# Side-chain replacements in a minibinder against a Streptomyces DNA-binding protein

The target is a DNA-binding protein from Streptomyces.

Target sequence: MAEETTQQVGPWLVRAVWGAGPFPMELHITTDDAEAAAHGITQTVLREVQLNRLVAFAGHRLKAVEAADAVADAVMALNTHSTGAKGSLSEDYYRALAEAYSACRAVFMRHPVKYLAEETGRNAGTIRNHLTKARKLGYLEGD

Starting binder sequence: MPARSYELVPFDPDGNANVFRTDDEVILLALARRVADSPDVSRVRAYRPDPNPYVIRLYRRRRR

Computed backbone of the complex, before any changes:
Amino acid sequence: MAEETTQQVGPWLVRAVWGAGPFPMELHITTDDAEAAAHGITQTVLREVQLNRLVAFAGHRLKAVEAADAVADAVMALNTHSTGAKGSLSEDYYRALAEAYSACRAVFMRHPVKYLAEETGRNAGTIRNHLTKARKLGYLEGD
Amino acid sequence: MPARSYELVPFDPDGNANVFRTDDEVILLALARRVADSPDVSRVRAYRPDPNPYVIRLYRRRRR
């Protein structure tokens, strides 16, 4: 299903459907309140939906999508270095891993090591060991 | 395993909620953090309602 929001604005239920673009592709405004239904959706009601609130949410969503894309891009870059030269993982690999891990942390991902393990096809223990080395190389701050 | 549905529920200071649904946990968490910084939002709940309800993240604005 496409992403959607639901909000109560006075007697009106406002449901927005979000597609690939930065703003809703559908807007549904309904009510079960008899007095509101008798008056209908007027320009006053449309102003009360508060376009600036929709614009603010669109901005937040756009930035969240950008952050999610940054995670995906960092994992893609990491995967260009993970082709399995067993004895010689490069500094570029560790730098790419550090960048991917930092991107995961920036979106407050619950389990970044597990996520990176799944996305790279490595086990979590291997990812932890590689992160330790990335810290020793100076690509990550110690925690 | 089937795609999971997630809900982000920001609350304004009066307790009114705006429910956002997505299948993407990365978008959920990135959005939760950004929405929690909005001055119009008192708290944000990010959770998975099905199959077993589970709260993934909760943000609260500090009391004044």

All structures and changes in binding described here are computed, and none has been checked by experiment.

## L to N at position 29, L to F at position 31

The first candidate replaces L with N at position 29 and L with F at position 31, and ranks worse than the starting design, which remains the baseline. Binder L31 rests against target F57, H60 and A64, while L29 only grazes target residues 107 to 110. The candidate cannot be placed reliably on the target. An aromatic ring may crowd the leucine's site, but neither replacement can be blamed individually.

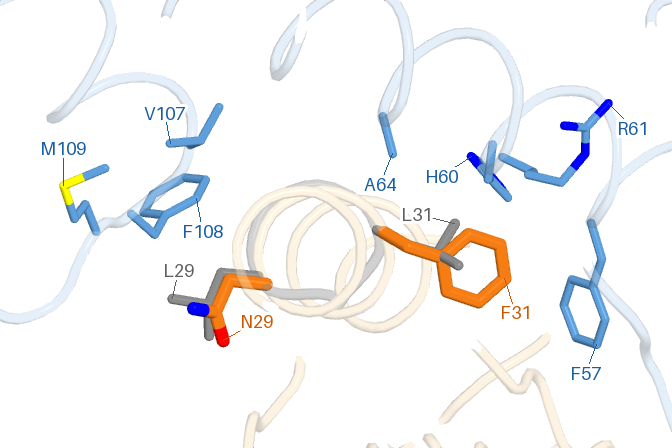
L to F at 31 and L to N at 29 near target F57, H60 and V107, with old side chains gray, new ones orange and target residues blue. Throughout, dashed lines are the polar contacts of just the one model drawn; the text goes by what most predictions agree on, which may be fewer bonds.

## R to Q at position 34

Replacing R with Q at position 34 leaves computed binding about level, and the baseline stands. On the binder's helix, arginine lies against target K63; glutamine touches both K63 and H60. The positive charge appears dispensable here.

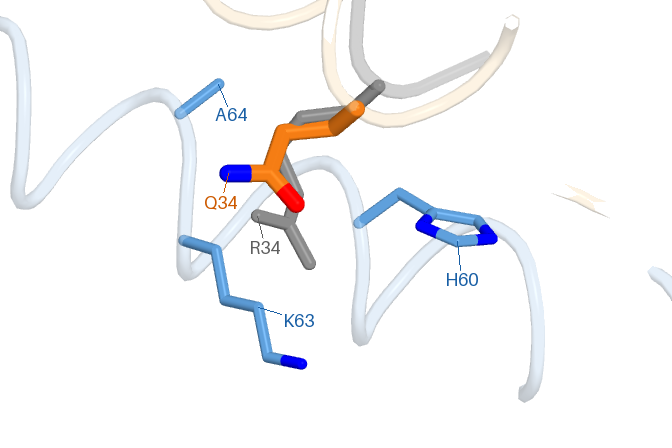
R to Q at 34, beside target H60, K63 and A64.

## F to E at position 20, L to V at position 29

With F to E at position 20 and L to V at position 29, computed binding falls sharply, and both are discarded. F20, on the binder's second strand, lies against target E3, T5 and F57. No dependable arrangement emerges for the candidate. Losing the ring and putting a negative charge near target E3 could both be costly, although valine may contribute.

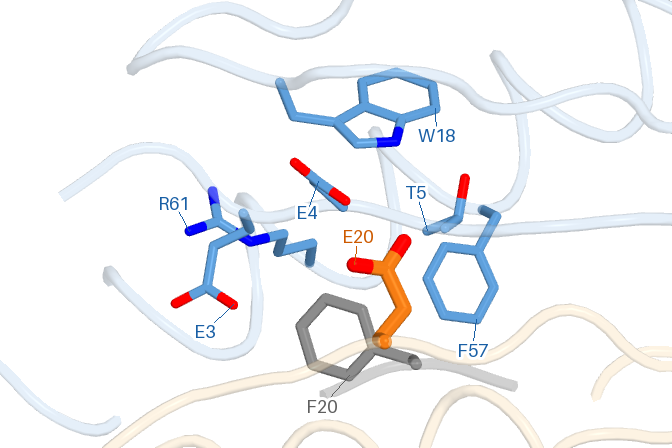
F to E at 20, among target E3, T5, F57 and R61.

## F to A at position 20, L to I at position 29

The calculation strongly disfavors F to A at position 20 with L to I at position 29, so the baseline is unchanged. The binder's placement is again uncertain. Alanine adds no charge, which suggests that losing the ring against target F57 is the shared problem, though both candidates also alter position 29.

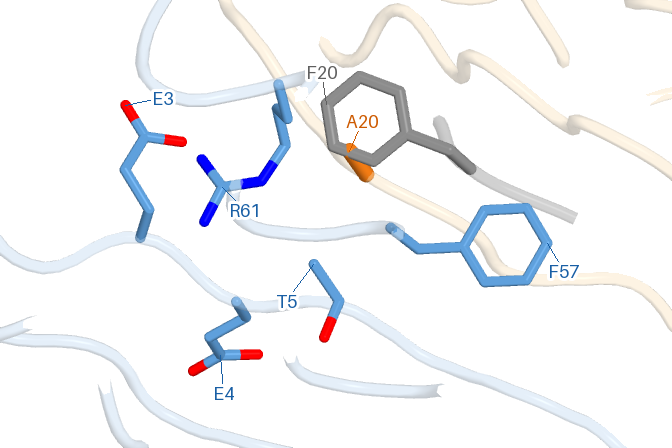
F to A at 20, with target E3, T5 and F57.

## R to K at position 21, R to N at position 34

R to K at position 21 with R to N at position 34 ranks about the same and is not retained. Lysine preserves the main-chain hydrogen bond to target E4, as expected of strand pairing. Binder N34 trades arginine's contact with target K63 for contact with H60, including a hydrogen bond to its backbone.

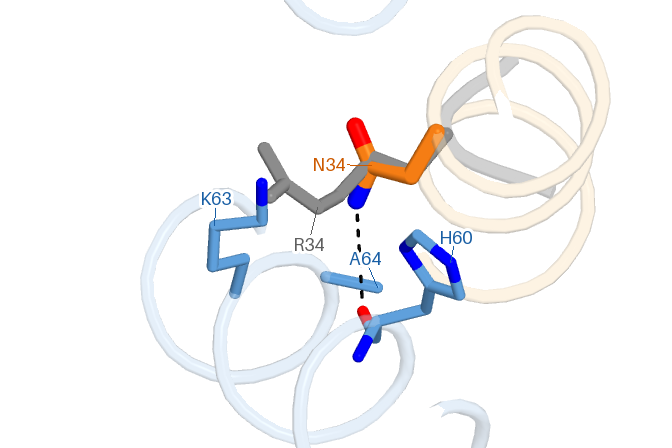
R to N at 34, beside target H60 and K63.

## M to S at position 1, I to L at position 27

Computed binding goes up with M to S at position 1 and I to L at position 27, and this candidate becomes the baseline. Position 1 has no persistent target contact in either form. Binder I27 only skims the target, whereas L27 settles against target A64 and V65. Elsewhere, binder V26 gains target V71 and Y115, while binder E25 and I56 lose their salt bridge and packing, respectively, with target R110. Leucine's shape may suit the small nonpolar residues of the target helix, but its effect is not isolated.

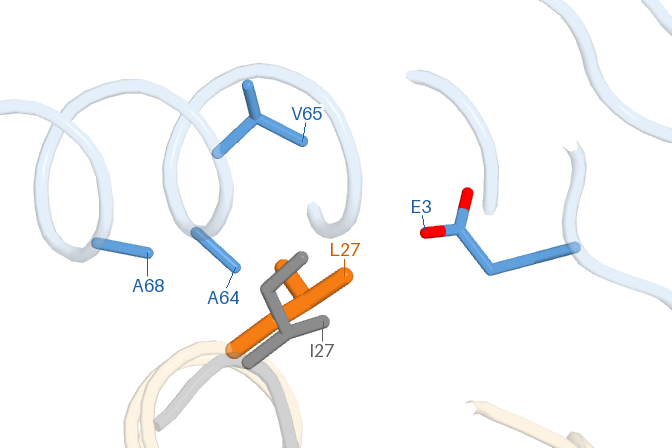
I to L at 27, near target A64, V65 and A68.

## N to M at position 18

N to M at position 18 ranks far better and is carried forward. Asparagine lies against target Q7 alone, while methionine also reaches T5, R53 and F57. Its longer, flexible, nonpolar side chain plausibly fills the space between the target's strand and helix. Its neighbors also gain: binder N16 forms a backbone hydrogen bond to target R53, F20 meets target R61, and R21 forms a salt bridge with target E4.

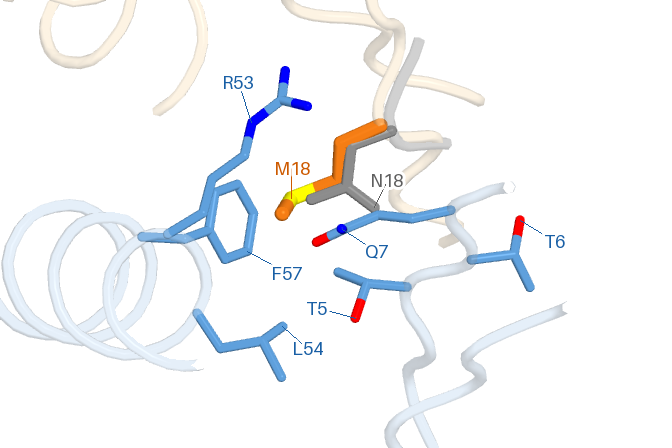
N to M at 18, among target T5, Q7, R53 and F57.

## P to I at position 2

The calculation is essentially indifferent to P to I at position 2, and the baseline keeps proline. Neither residue in this terminal loop maintains contact with the target.

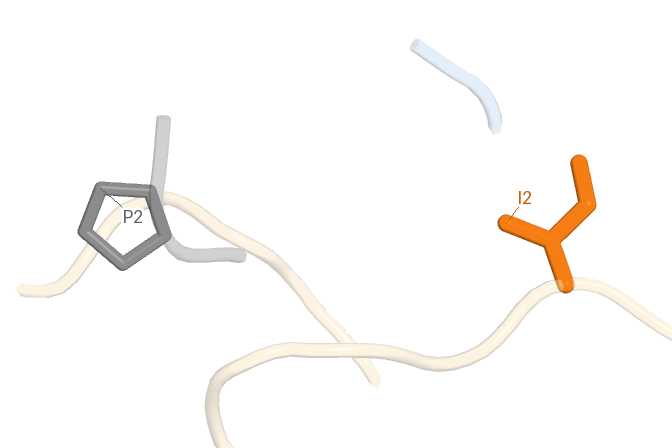
P to I at 2, with the old binder superimposed on the new pose and no target residue near enough to draw.

## A to I at position 17, R to P at position 34

Computed binding goes down with A to I at position 17 and R to P at position 34, and neither is kept. Loop position 17 remains marginal to the interface. Binder P34 touches target H60 instead of K63 and A64, and the recent gains at binder N16, F20 and R21 disappear, though other contacts form. Proline lacks a backbone hydrogen-bond donor and may distort the helix, unlike the tolerated glutamine and asparagine; isoleucine could also be responsible.

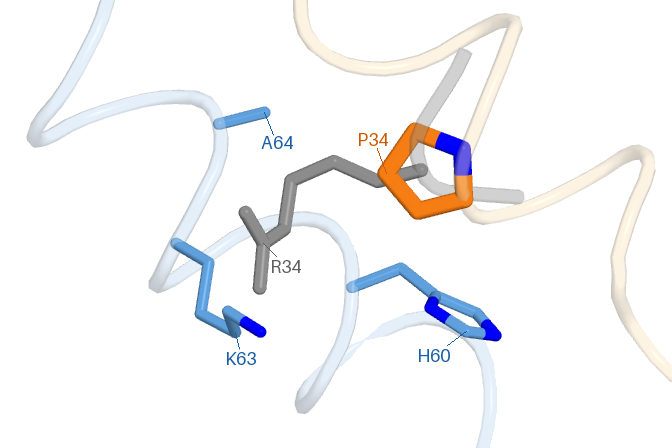
R to P at 34, beside target H60, K63 and A64.

## R to K at position 33, S to D at position 38

R to K at position 33 with S to D at position 38 is favored by the calculation, giving a new baseline. Lysine rests against target F108 as arginine does. In the loop after the binder's helix, S38 only brushes target H60, whereas D38 lies against it and forms a hydrogen bond. That bond is a plausible source of the gain, although the replacements are not tested separately.

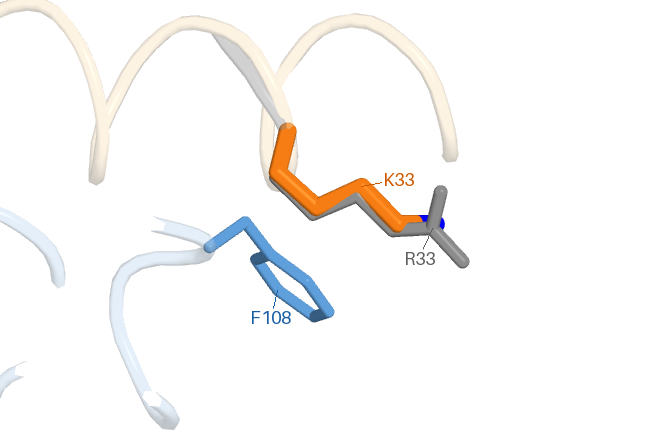
R to K at 33, next to target F108.

## D to E at position 38

D to E at position 38 ranks worse, so aspartate stays. Both acids touch and hydrogen-bond to target H60, and the contacts do not explain the difference. The longer glutamate may give up more flexibility to make the same bond.

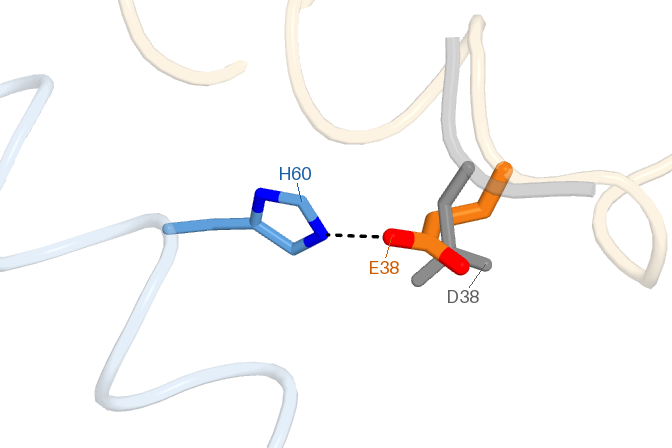
D to E at 38, next to target H60.

## P to I at position 2, F to Y at position 20

Combining P to I at position 2 with F to Y at position 20 scarcely moves computed binding, and the baseline holds. Position 2 still makes no lasting contact. Tyrosine preserves the ring's packing and adds hydrogen bonds to target E3 and R61, whose benefit may be offset by the cost of removing water from these polar groups.

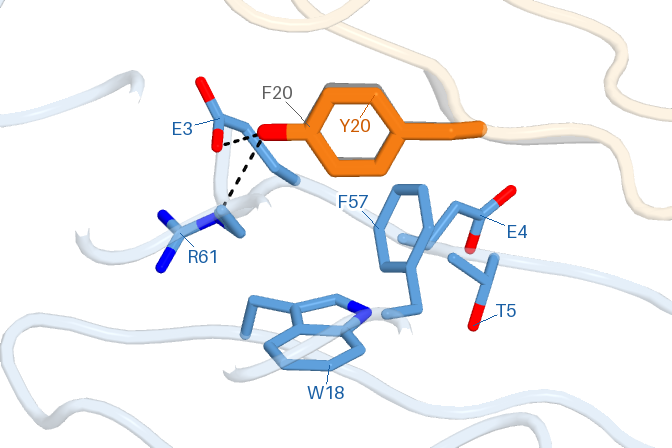
F to Y at 20, among target E3, T5, F57 and R61.

## N to P at position 16, A to E at position 30

N to P at position 16 with A to E at position 30 ranks far worse and is dropped. The backbone hydrogen bonds from binder positions 16 and 10 to target R53 vanish. Glutamate retains alanine's contacts with target A64 and V107 and adds A67, bringing a charge into a nonpolar patch. An altered loop, a partly buried charge or both could account for the loss.

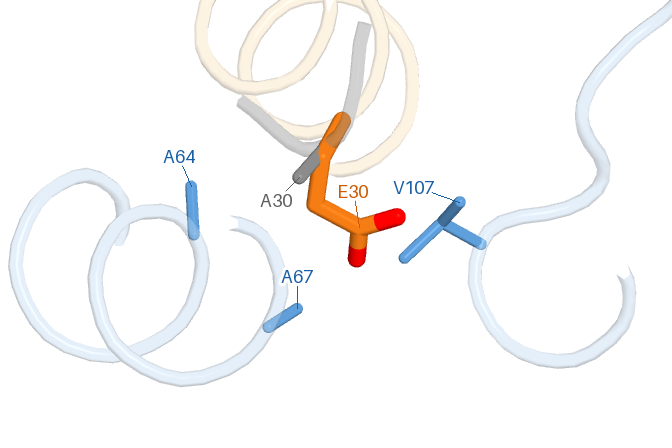
A to E at 30, facing target A64, A67 and V107.

## A to P at position 17, R to Q at position 34

Computed binding holds roughly steady with A to P at position 17 and R to Q at position 34, leaving the baseline in place. Proline, like alanine, only grazes target T6, Q7 and R53. Glutamine keeps contact with target K63 and A64 and adds H60, again suggesting that arginine is not required.

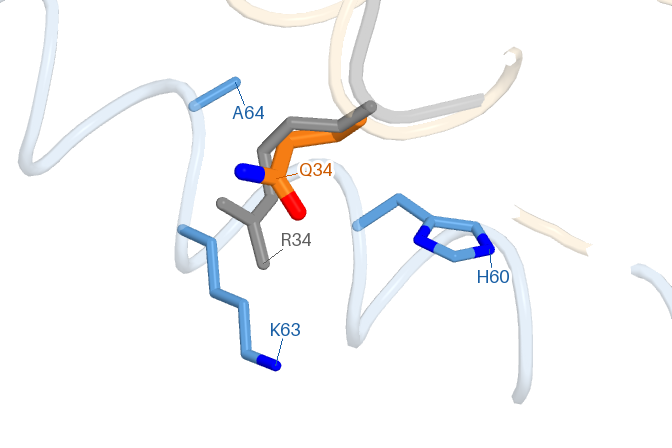
R to Q at 34, with target H60, K63 and A64.

## V to T at position 19, F to Y at position 20

V to T at position 19 with F to Y at position 20 ranks alongside the baseline and is not adopted. Threonine, branched like valine, maintains the main-chain hydrogen bond with target T6. Tyrosine again adds bonds to target E3 and R61 without evident benefit.

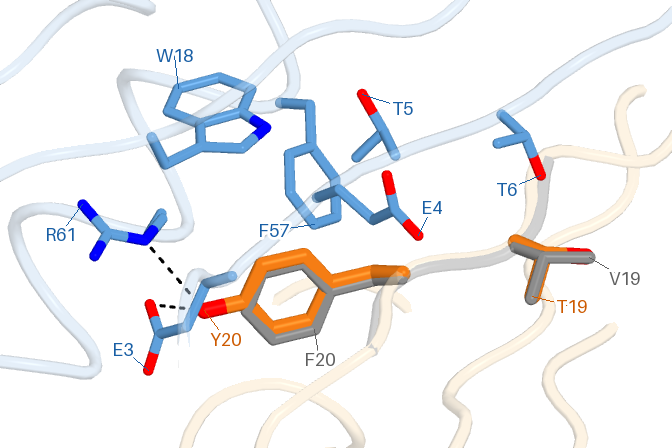
F to Y at 20 and V to T at 19, near target E3, T6, F57 and R61.

## V to I at position 55

V to I at position 55 makes little difference to the ranking, and valine stays. Neither side chain, on the binder's fourth strand, engages the target consistently.

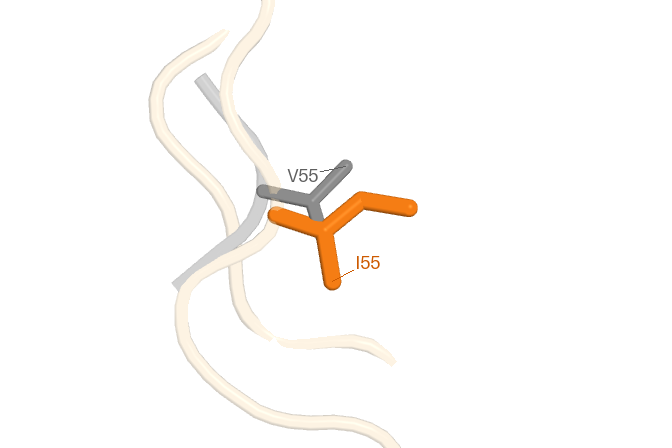
V to I at 55, with no target residue near enough to draw.

## The resulting design and what the predictions favor

The best design carries M to S at position 1, N to M at 18, I to L at 27, R to K at 33 and S to D at 38. It ranks far better than the start, and its interface is predicted with confidence.

Final binder sequence: SPARSYELVPFDPDGNAMVFRTDDEVLLLALAKRVADDPDVSRVRAYRPDPNPYVIRLYRRRRR

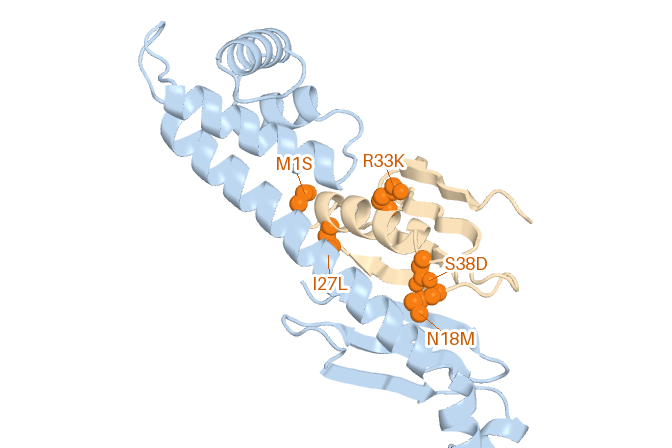
The final complex, with the target pale blue, the binder pale orange and side chains that differ from the start as orange spheres.

The predictions favor a binder strand that pairs with target E4 and T6 through the backbone of positions 21 and 19. This strand presents methionine at 18 and an aromatic ring, F or Y, at 20 to target T5 and F57, while the backbone at binder positions 10 and 16 holds target R53. On the binder's helix, they favor nonpolar residues around target A64: leucine at 27 and 31, and alanine at 30. Binder K33 lies against target F108, and aspartate at 38 suits target H60 better than glutamate does.

Binder position 34 tolerates R, Q or N, and the replacements at 2 and 55 offer no predicted gain. The changes to avoid, all inferred from paired replacements, are loss of the ring at 20, proline at 16 or 34, charge at 30 and extra bulk at 31. Every candidate that replaces binder L29 is also disfavored, so retaining it is the cautious choice.